The site on the sporulation protein YqfC from Sporosarcina poses a problem of mixed chemistry. It consists mostly of strands, in which leucines and valines lie among threonines, with acidic side chains and backbone polar groups close by. A helical binder, whose own backbone hydrogen bonds are largely spent within its helices, has to meet all of these with side chains.

Target sequence: MKKLFALHPSITIDEFNSVRITGNYQLTTLTEQSVSLQTDDYALTIRGEDVTVLELTEQHVYISIIELTEVSIRHKPAEEKLYES

Starting design, a minibinder of 90 residues: STPAEQAALGTRYIGRMLPMIRELIRRNSTDVRRLEDTFDEMARRVRDRNSYLLAAQAFQIALSEAERRGLAQELIDRFRSLRDRAEALA

Here is the predicted structure of the unmutated complex.
Amino acid sequence: MKKLFALHPSITIDEFNSVRITGNYQLTTLTEQSVSLQTDDYALTIRGEDVTVLELTEQHVYISIIELTEVSIRHKPAEEKLYES
Amino acid sequence: STPAEQAALGTRYIGRMLPMIRELIRRNSTDVRRLEDTFDEMARRVRDRNSYLLAAQAFQIALSEAERRGLAQELIDRFRSLRDRAEALA
Repeated sequence: MKKLFALHPSITIDEFNSVRITGNYQLTTLTEQSVSLQTDDYALTIRGEDVTVLELTEQHVYISIIELTEVSIRHKPAEEKLYES
Repeated sequence: STPAEQAALGTRYIGRMLPMIRELIRRNSTDVRRLEDTFDEMARRVRDRNSYLLAAQAFQIALSEAERRGLAQELIDRFRSLRDRAEALA
């Protein structure tokens, strides 16, 4: 269980026109209308009319969106069940 | 280096290239030397397949935007070449 006040992964949506993700992540898809990424426990998809990655570093991604249409966060329970491997 | 370190390194190079791409498009500039040098450096140091898929996607976006704006054909051609190079390394 991750603590809210630690320097750990976070997702912030501001005014429905920007998204900031911090912590360990892996970007998986980048198109003009979408960005998808994964963290250890979650898969994230952001869609809009025009999606632009403004900052991308090892621990931080900052995305600007025109006409946000979807923010999807899905828990990855299958990976949690593989804790013996 | 580990797979995680390789992915982080690839992310660093892509993060450096994105503002270069945006400036080239904003200015309609064909001075792509800095962008191409940065990608050449990435190509020598990063072995992470996902990093090259993402770089190819970034160059495809740049290519599409340059075409939509009707920018210099040389700039369009250089973005296309970079996309093709990134795809080949993926």

All structures here are computed, and so is every verdict on whether a change strengthens, weakens or maintains binding; nothing is measured.

The starting design presents two helices to the site. On helix 1, binder residues A8, T11, R12, I14, L18 and R22 face the target stretch from V53 to E58. On helix 3, binder residues N50, L54, Q57 and I61 follow the target from L27 to E32. Each mutant is made from the best design so far and compared with it.

## Mutant 1: positions 12 and 61

Changing R to W at position 12 and I to N at position 61 is predicted to destabilize the complex. In the starting design, binder R12 forms a salt bridge with target E58, while binder I61 rests against target L30, T31 and E32. The mutant gives up both a positive charge and a nonpolar side chain, but it cannot be placed reliably on the target, and the cost cannot be assigned to either change.

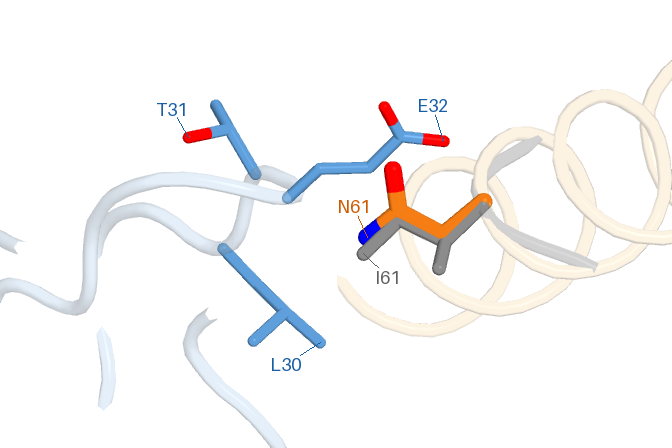
I to N at position 61, overlaid on the earlier design's pose, with the old side chain gray, the new one orange and target L30, T31 and E32 blue. Only one of the repeated predictions is pictured each time, with dashes for its possible hydrogen bonds; the text counts only contacts that most of the models share.

## Mutant 2: position 18

With L to V at position 18, the binder scores far below the starting design. The leucine extends from helix 1 to target V53 and L56, a nonpolar patch on a strand. Valine is also nonpolar, but it is shorter and less favorable in a helix. It probably fails to reach the patch, although its contacts are uncertain.

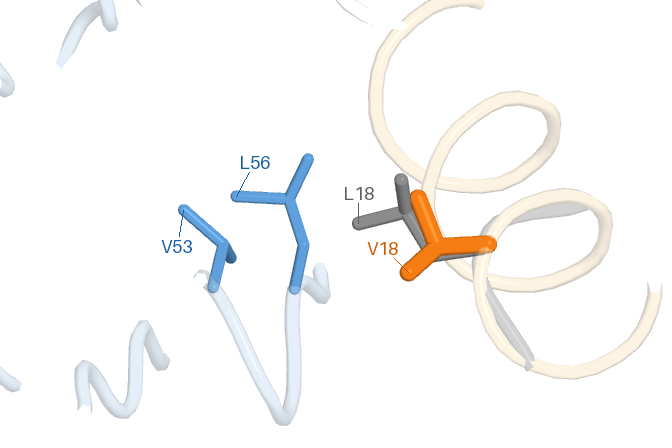
L to V at position 18, overlaid on the earlier pose, with target V53 and L56.

## Mutant 3: position 61

The change of I to W at position 61 gives a poorer predicted binder. Isoleucine fits against target L30, T31 and E32, where a strand passes into a loop. No dependable arrangement emerges for tryptophan, whose broad, rigid ring may be the wrong shape for that surface.

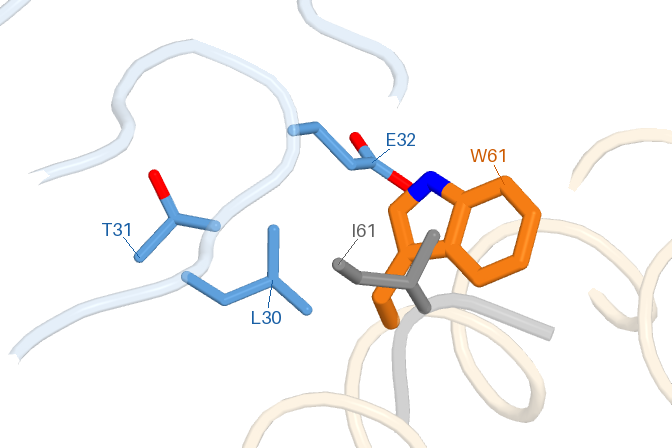
I to W at position 61, beside target L30, T31 and E32.

## Mutant 4: position 11

The mutant with T to V at position 11 scores below the starting design. This helix 1 threonine lies against target L56 and T57. Valine has nearly the same shape, with a methyl in place of the hydroxyl, which suggests that the hydroxyl is useful. The contacts do not explain why: the threonine shows no hydrogen bond to the target, and the valine's placement is unsettled.

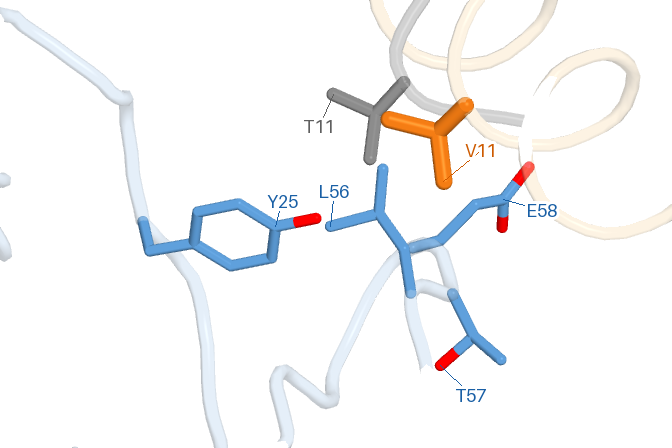
T to V at position 11, with target Y25, L56, T57 and E58.

## Mutant 5: position 50

Changing N to I at position 50 is predicted to destabilize the complex. From helix 3, the asparagine makes a hydrogen bond to the backbone of target L27. An isoleucine side chain can neither donate nor accept such a bond. The mutant's geometry is uncertain, but a backbone group left without its partner is a plausible cause.

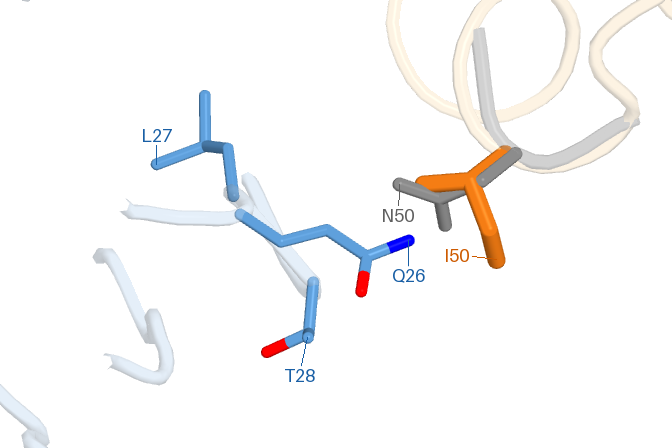
N to I at position 50, overlaid on the earlier pose, with target Q26, L27 and T28.

## Mutant 6: position 8

A poorer predicted binder results from A to E at position 8. The small alanine on helix 1 sits directly against target E58. Glutamate would bring extra bulk and a like charge to that acidic loop residue, so crowding or repulsion may be responsible, though there is no reliable structure to tell them apart.

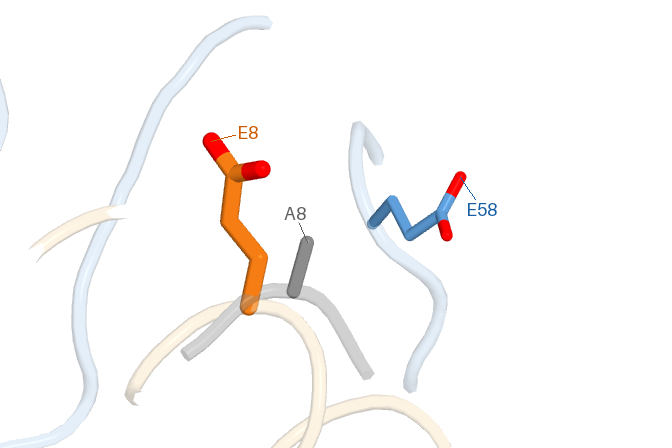
A to E at position 8, next to target E58.

## Mutant 7: position 50

With N to S at position 50, the design scores below the start. Serine can form hydrogen bonds, but it is shorter than asparagine and may not reach the backbone of target L27; its own contacts remain unresolved. Taken with the isoleucine mutant, this suggests that the position needs both a polar group and the length to deliver it.

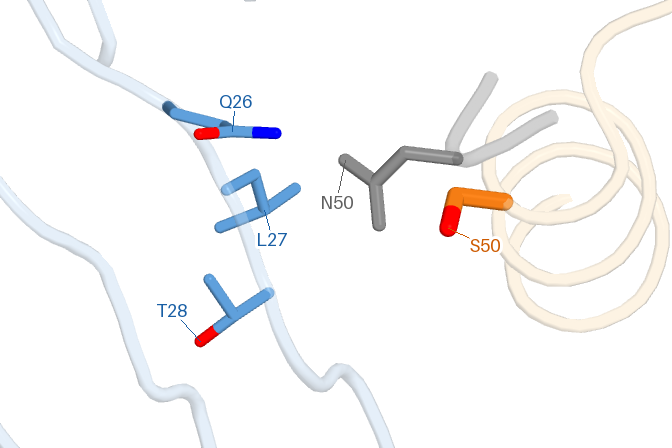
N to S at position 50, with target Q26, L27 and T28.

## Mutant 8: position 61

The change of I to Y at position 61 is predicted to destabilize the complex. A flat ring replaces the compact, branched side chain that meets target L30, T31 and E32, and the binding mode becomes ill defined. As with tryptophan, the likely lesson is that added surface helps little when its shape does not match the target.

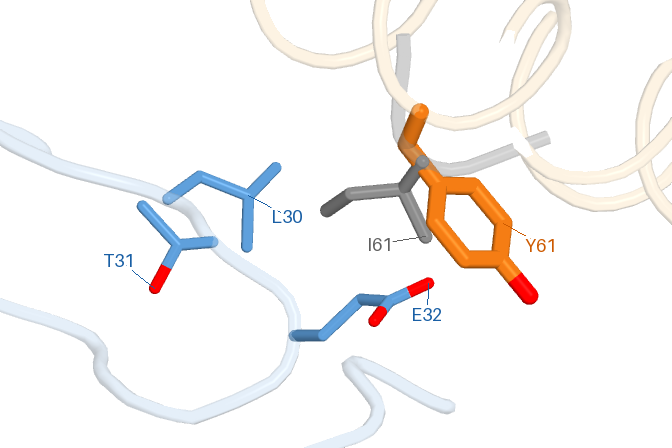
I to Y at position 61, beside target L30, T31 and E32.

## Mutant 9: positions 57 and 64

Together, Q to W at position 57 and S to Y at position 64 make a poorer predicted binder. Both lie on helix 3. Binder Q57 leans on target L30 and hydrogen bonds to its backbone, whereas binder S64 only grazes target E32. Loss of the glutamine's bond is a reasonable suspect, but neither ring can be located with confidence and neither change is tested alone.

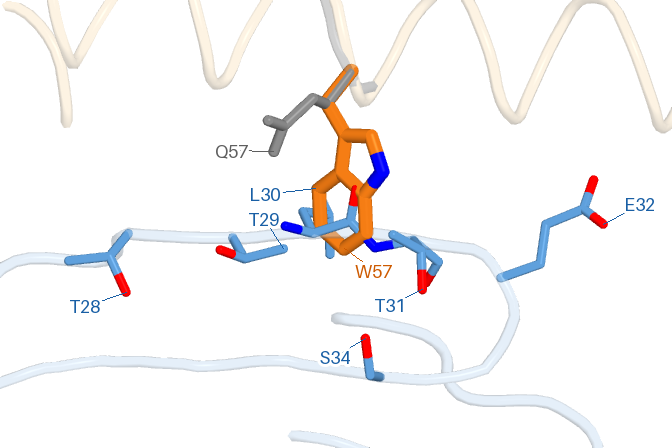
Q to W at position 57, overlaid on the earlier pose, with target T28 through E32 and S34.

## Mutant 10: position 22

Changing R to P at position 22 is predicted to destabilize the complex severely. The arginine hydrogen bonds to the backbone of target V53 and L54 and lies along the latter residue. Proline cannot supply those bonds, and it also lacks the backbone NH that a helix uses internally. The mutant has no well-defined fit, and the damage may extend to helix 1 itself.

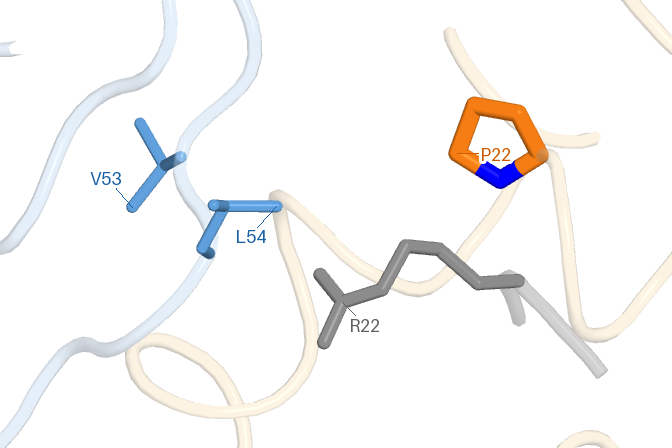
R to P at position 22, overlaid on the earlier pose, with target V53 and L54.

## Mutant 11: position 11

The mutant with T to F at position 11 scores far below the starting design, which is still the best design so far. Threonine already touches target L56 and T57, so a phenyl ring may push helix 1 away, although its location is uncertain. Both replacements at this position remove the hydroxyl, and the larger one costs more, which is consistent with limited room.

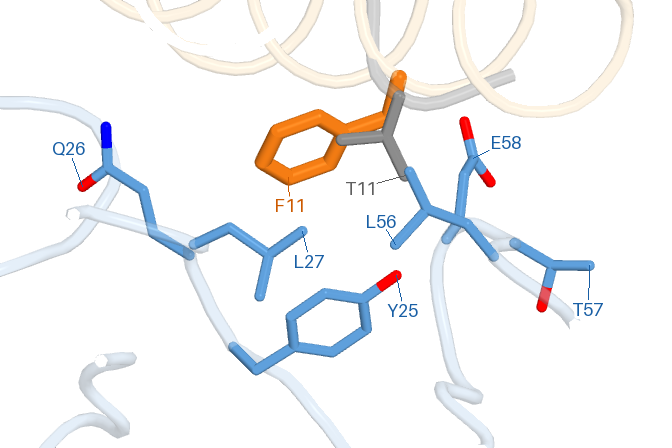
T to F at position 11, with target Y25 through L27 and L56 through E58.

## Mutant 12: positions 61 and 65

The combination of I to L at position 61 and E to R at position 65 is predicted to stabilize the complex. Leucine keeps the contacts with target T31 and E32 but loses that with L30. Binder E65 only brushes target E32, whereas the arginine replacing it forms a salt bridge with target D50. Elsewhere, binder R68 gains a salt bridge with target E32, and binder N50 comes against target Q26.

Reversing a negative charge beside these acidic residues is a plausible source of the gain, though this mutant does not separate the two changes. Both are carried forward in the best design so far.

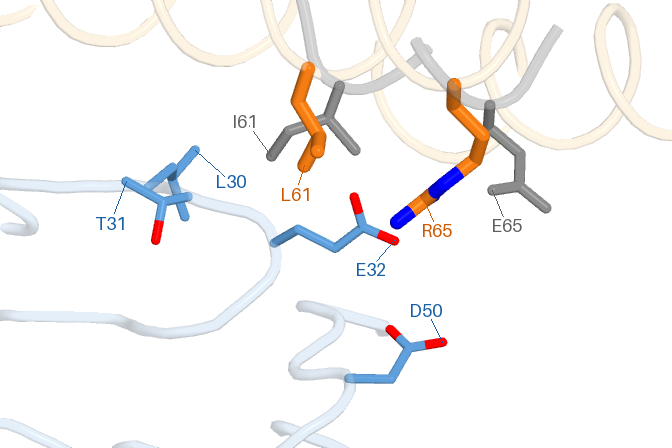
I to L at position 61 and E to R at position 65, with target L30, T31, E32 and D50.

## Mutant 13: position 54

A far poorer predicted binder comes from L to K at position 54. In the best design so far, this helix 3 leucine covers target L27, T28 and T29. Lysine yields no trustworthy arrangement. It would put a charge against an uncharged stretch of strand, where it probably sheds water without gaining a salt bridge in return.

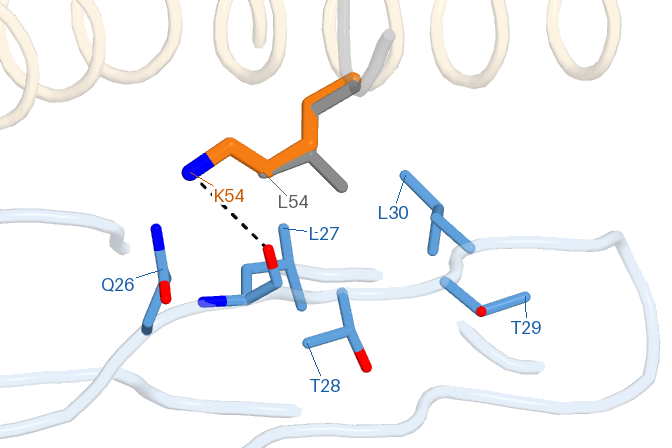
L to K at binder position 54, with target Q26 through L30.

## Mutant 14: position 54

With L to I at position 54, the mutant scores above the best design so far and takes its place. Isoleucine stays against target L27 and T28, while the leucine's contact with target T29 drops out, so the contacts alone do not explain the gain. The two side chains have the same size and nonpolar character, and branching nearer the backbone may simply fit this strand better.

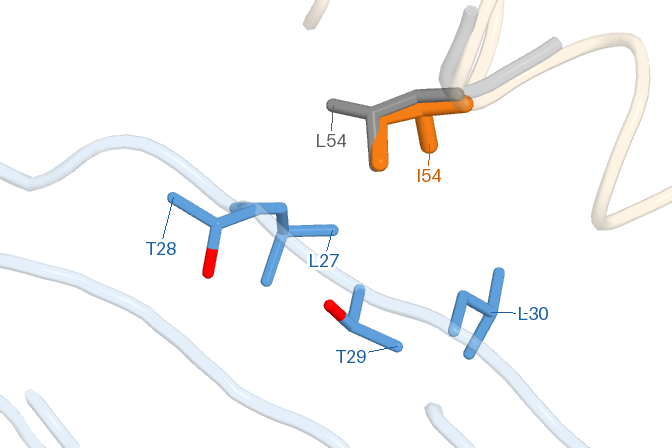
L to I at binder position 54, with target L27 through L30.

## Mutant 15: position 3

Changing P to Q at position 3 leaves predicted binding essentially unchanged, and the change is not kept. The proline, at the start of helix 1, has no lasting contact with the target. Glutamine touches target E84 and S85 and hydrogen bonds to the backbone of S85. These residues end the target chain and may be too mobile for contact with them to be worth much.

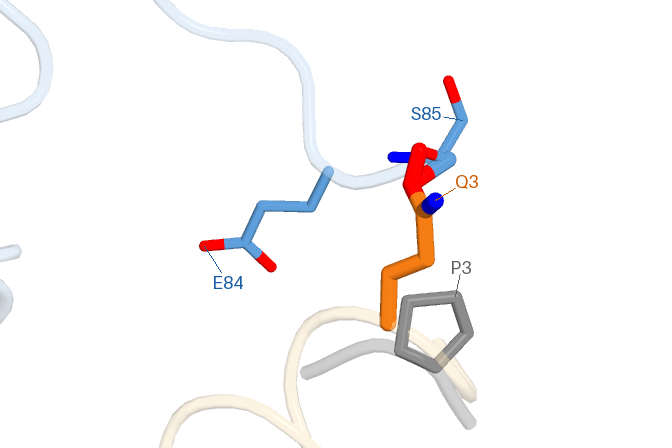
P to Q at position 3, with target E84 and S85.

## Mutant 16: position 61

The change of L to I at position 61 is predicted to stabilize the complex greatly, and the mutant becomes the best design so far. It restores the starting residue, now alongside binder I54 and R65. In this setting, leucine and isoleucine both contact target L30, T31 and E32. The difference appears a helical turn away, where binder R65 gains a salt bridge with target E32 and a hydrogen bond to target T52.

Isoleucine may seat the helix so that the arginine can engage these partners. The result also suggests that mutant 12 improved in spite of its leucine.

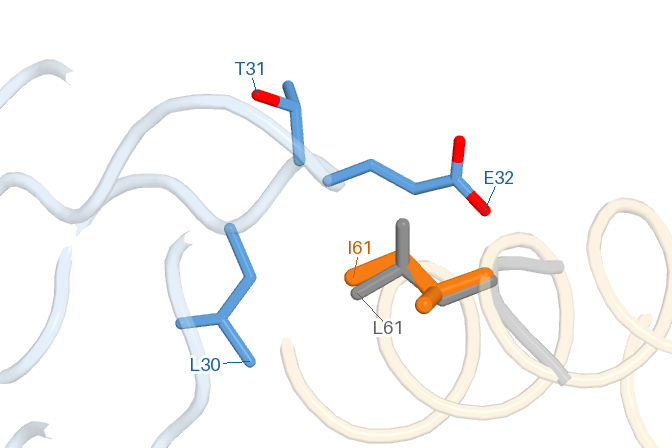
L to I at position 61, beside target L30, T31 and E32.

## Mutant 17: position 61

In this new background, I to W at position 61 scores far below the best design so far. Tryptophan still meets target T31 and E32 and adds a hydrogen bond to the backbone of target V51, but it loses contact with target L30. Target T29 now touches binder Q57 instead of binder I54, and binder R65 loses its hydrogen bond to target T52. The ring appears to disturb the fit along helix 3 by more than its new bond repays.

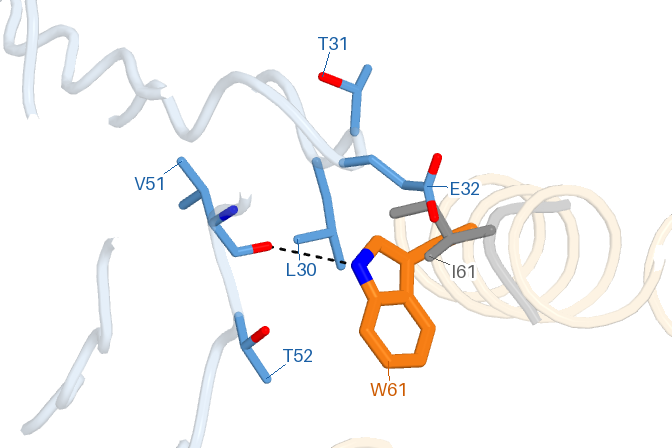
I to W at position 61, with target L30, T31, E32, V51 and T52.

## Mutant 18: position 15

Changing G to L at position 15 gives a much poorer predicted binder, and the change is not kept. The glycine makes only glancing contact with target L56, the residue that binder T11, I14 and L18 gather around. The mutant cannot be positioned with confidence, but glycine probably leaves a hollow for that target side chain, which a leucine would fill.

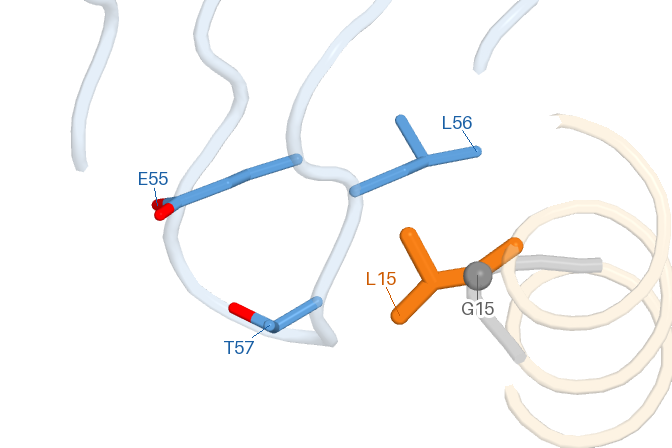
G to L at position 15, with target E55, L56 and T57.

## The resulting design and what the site favors

The best design overall is mutant 16, which scores far above the start and has a confidently predicted interface. It differs from the start by L to I at position 54 and E to R at position 65.

Final sequence: STPAEQAALGTRYIGRMLPMIRELIRRNSTDVRRLEDTFDEMARRVRDRNSYLIAAQAFQIALSRAERRGLAQELIDRFRSLRDRAEALA

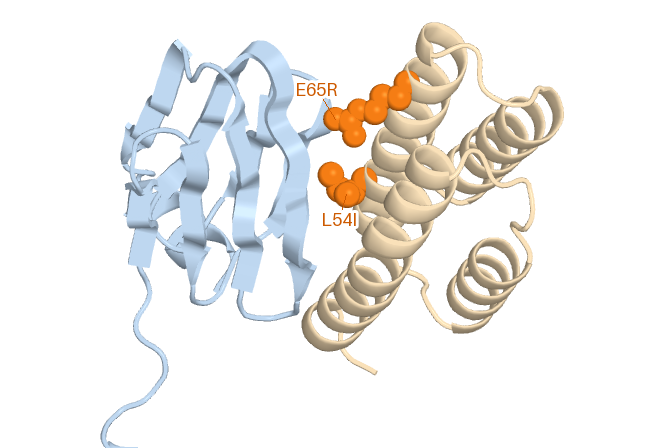
The whole final complex, with the target pale blue, the binder pale orange and the side chains that differ from the start as orange spheres.

On helix 1, the predictions favor a close fit around target V53 and L56. Binder L18 supplies nonpolar reach, joined at target L56 by binder I14, which is not varied. Positions 8, 11 and 15 do best with their small alanine, threonine and glycine, and binder R12 pairs with target E58.

On helix 3, they favor isoleucine at positions 54 and 61 against the target stretch from L27 to E32, even over its isomer leucine. Beyond these, the preferred design offers positive charge, with binder R65 and R68 meeting the acidic patch of target E32 and D50. Across both helices, polar side chains of sufficient length hold the target's backbone: binder R22 at target V53 and L54, binder N50 at target L27, and binder Q57 at target L30.

The predictions argue against aromatic rings at positions 11 and 61, valine at 11 or 18, bulk at 15, an acid at 8, proline at 22, lysine at 54, and a shorter or nonpolar side chain at 50. Extra contact with the end of the target chain brings no computed benefit. What they favor is well-matched aliphatic shape on the strands, hydrogen bonds to the strand backbone, and arginine beside the acidic residues.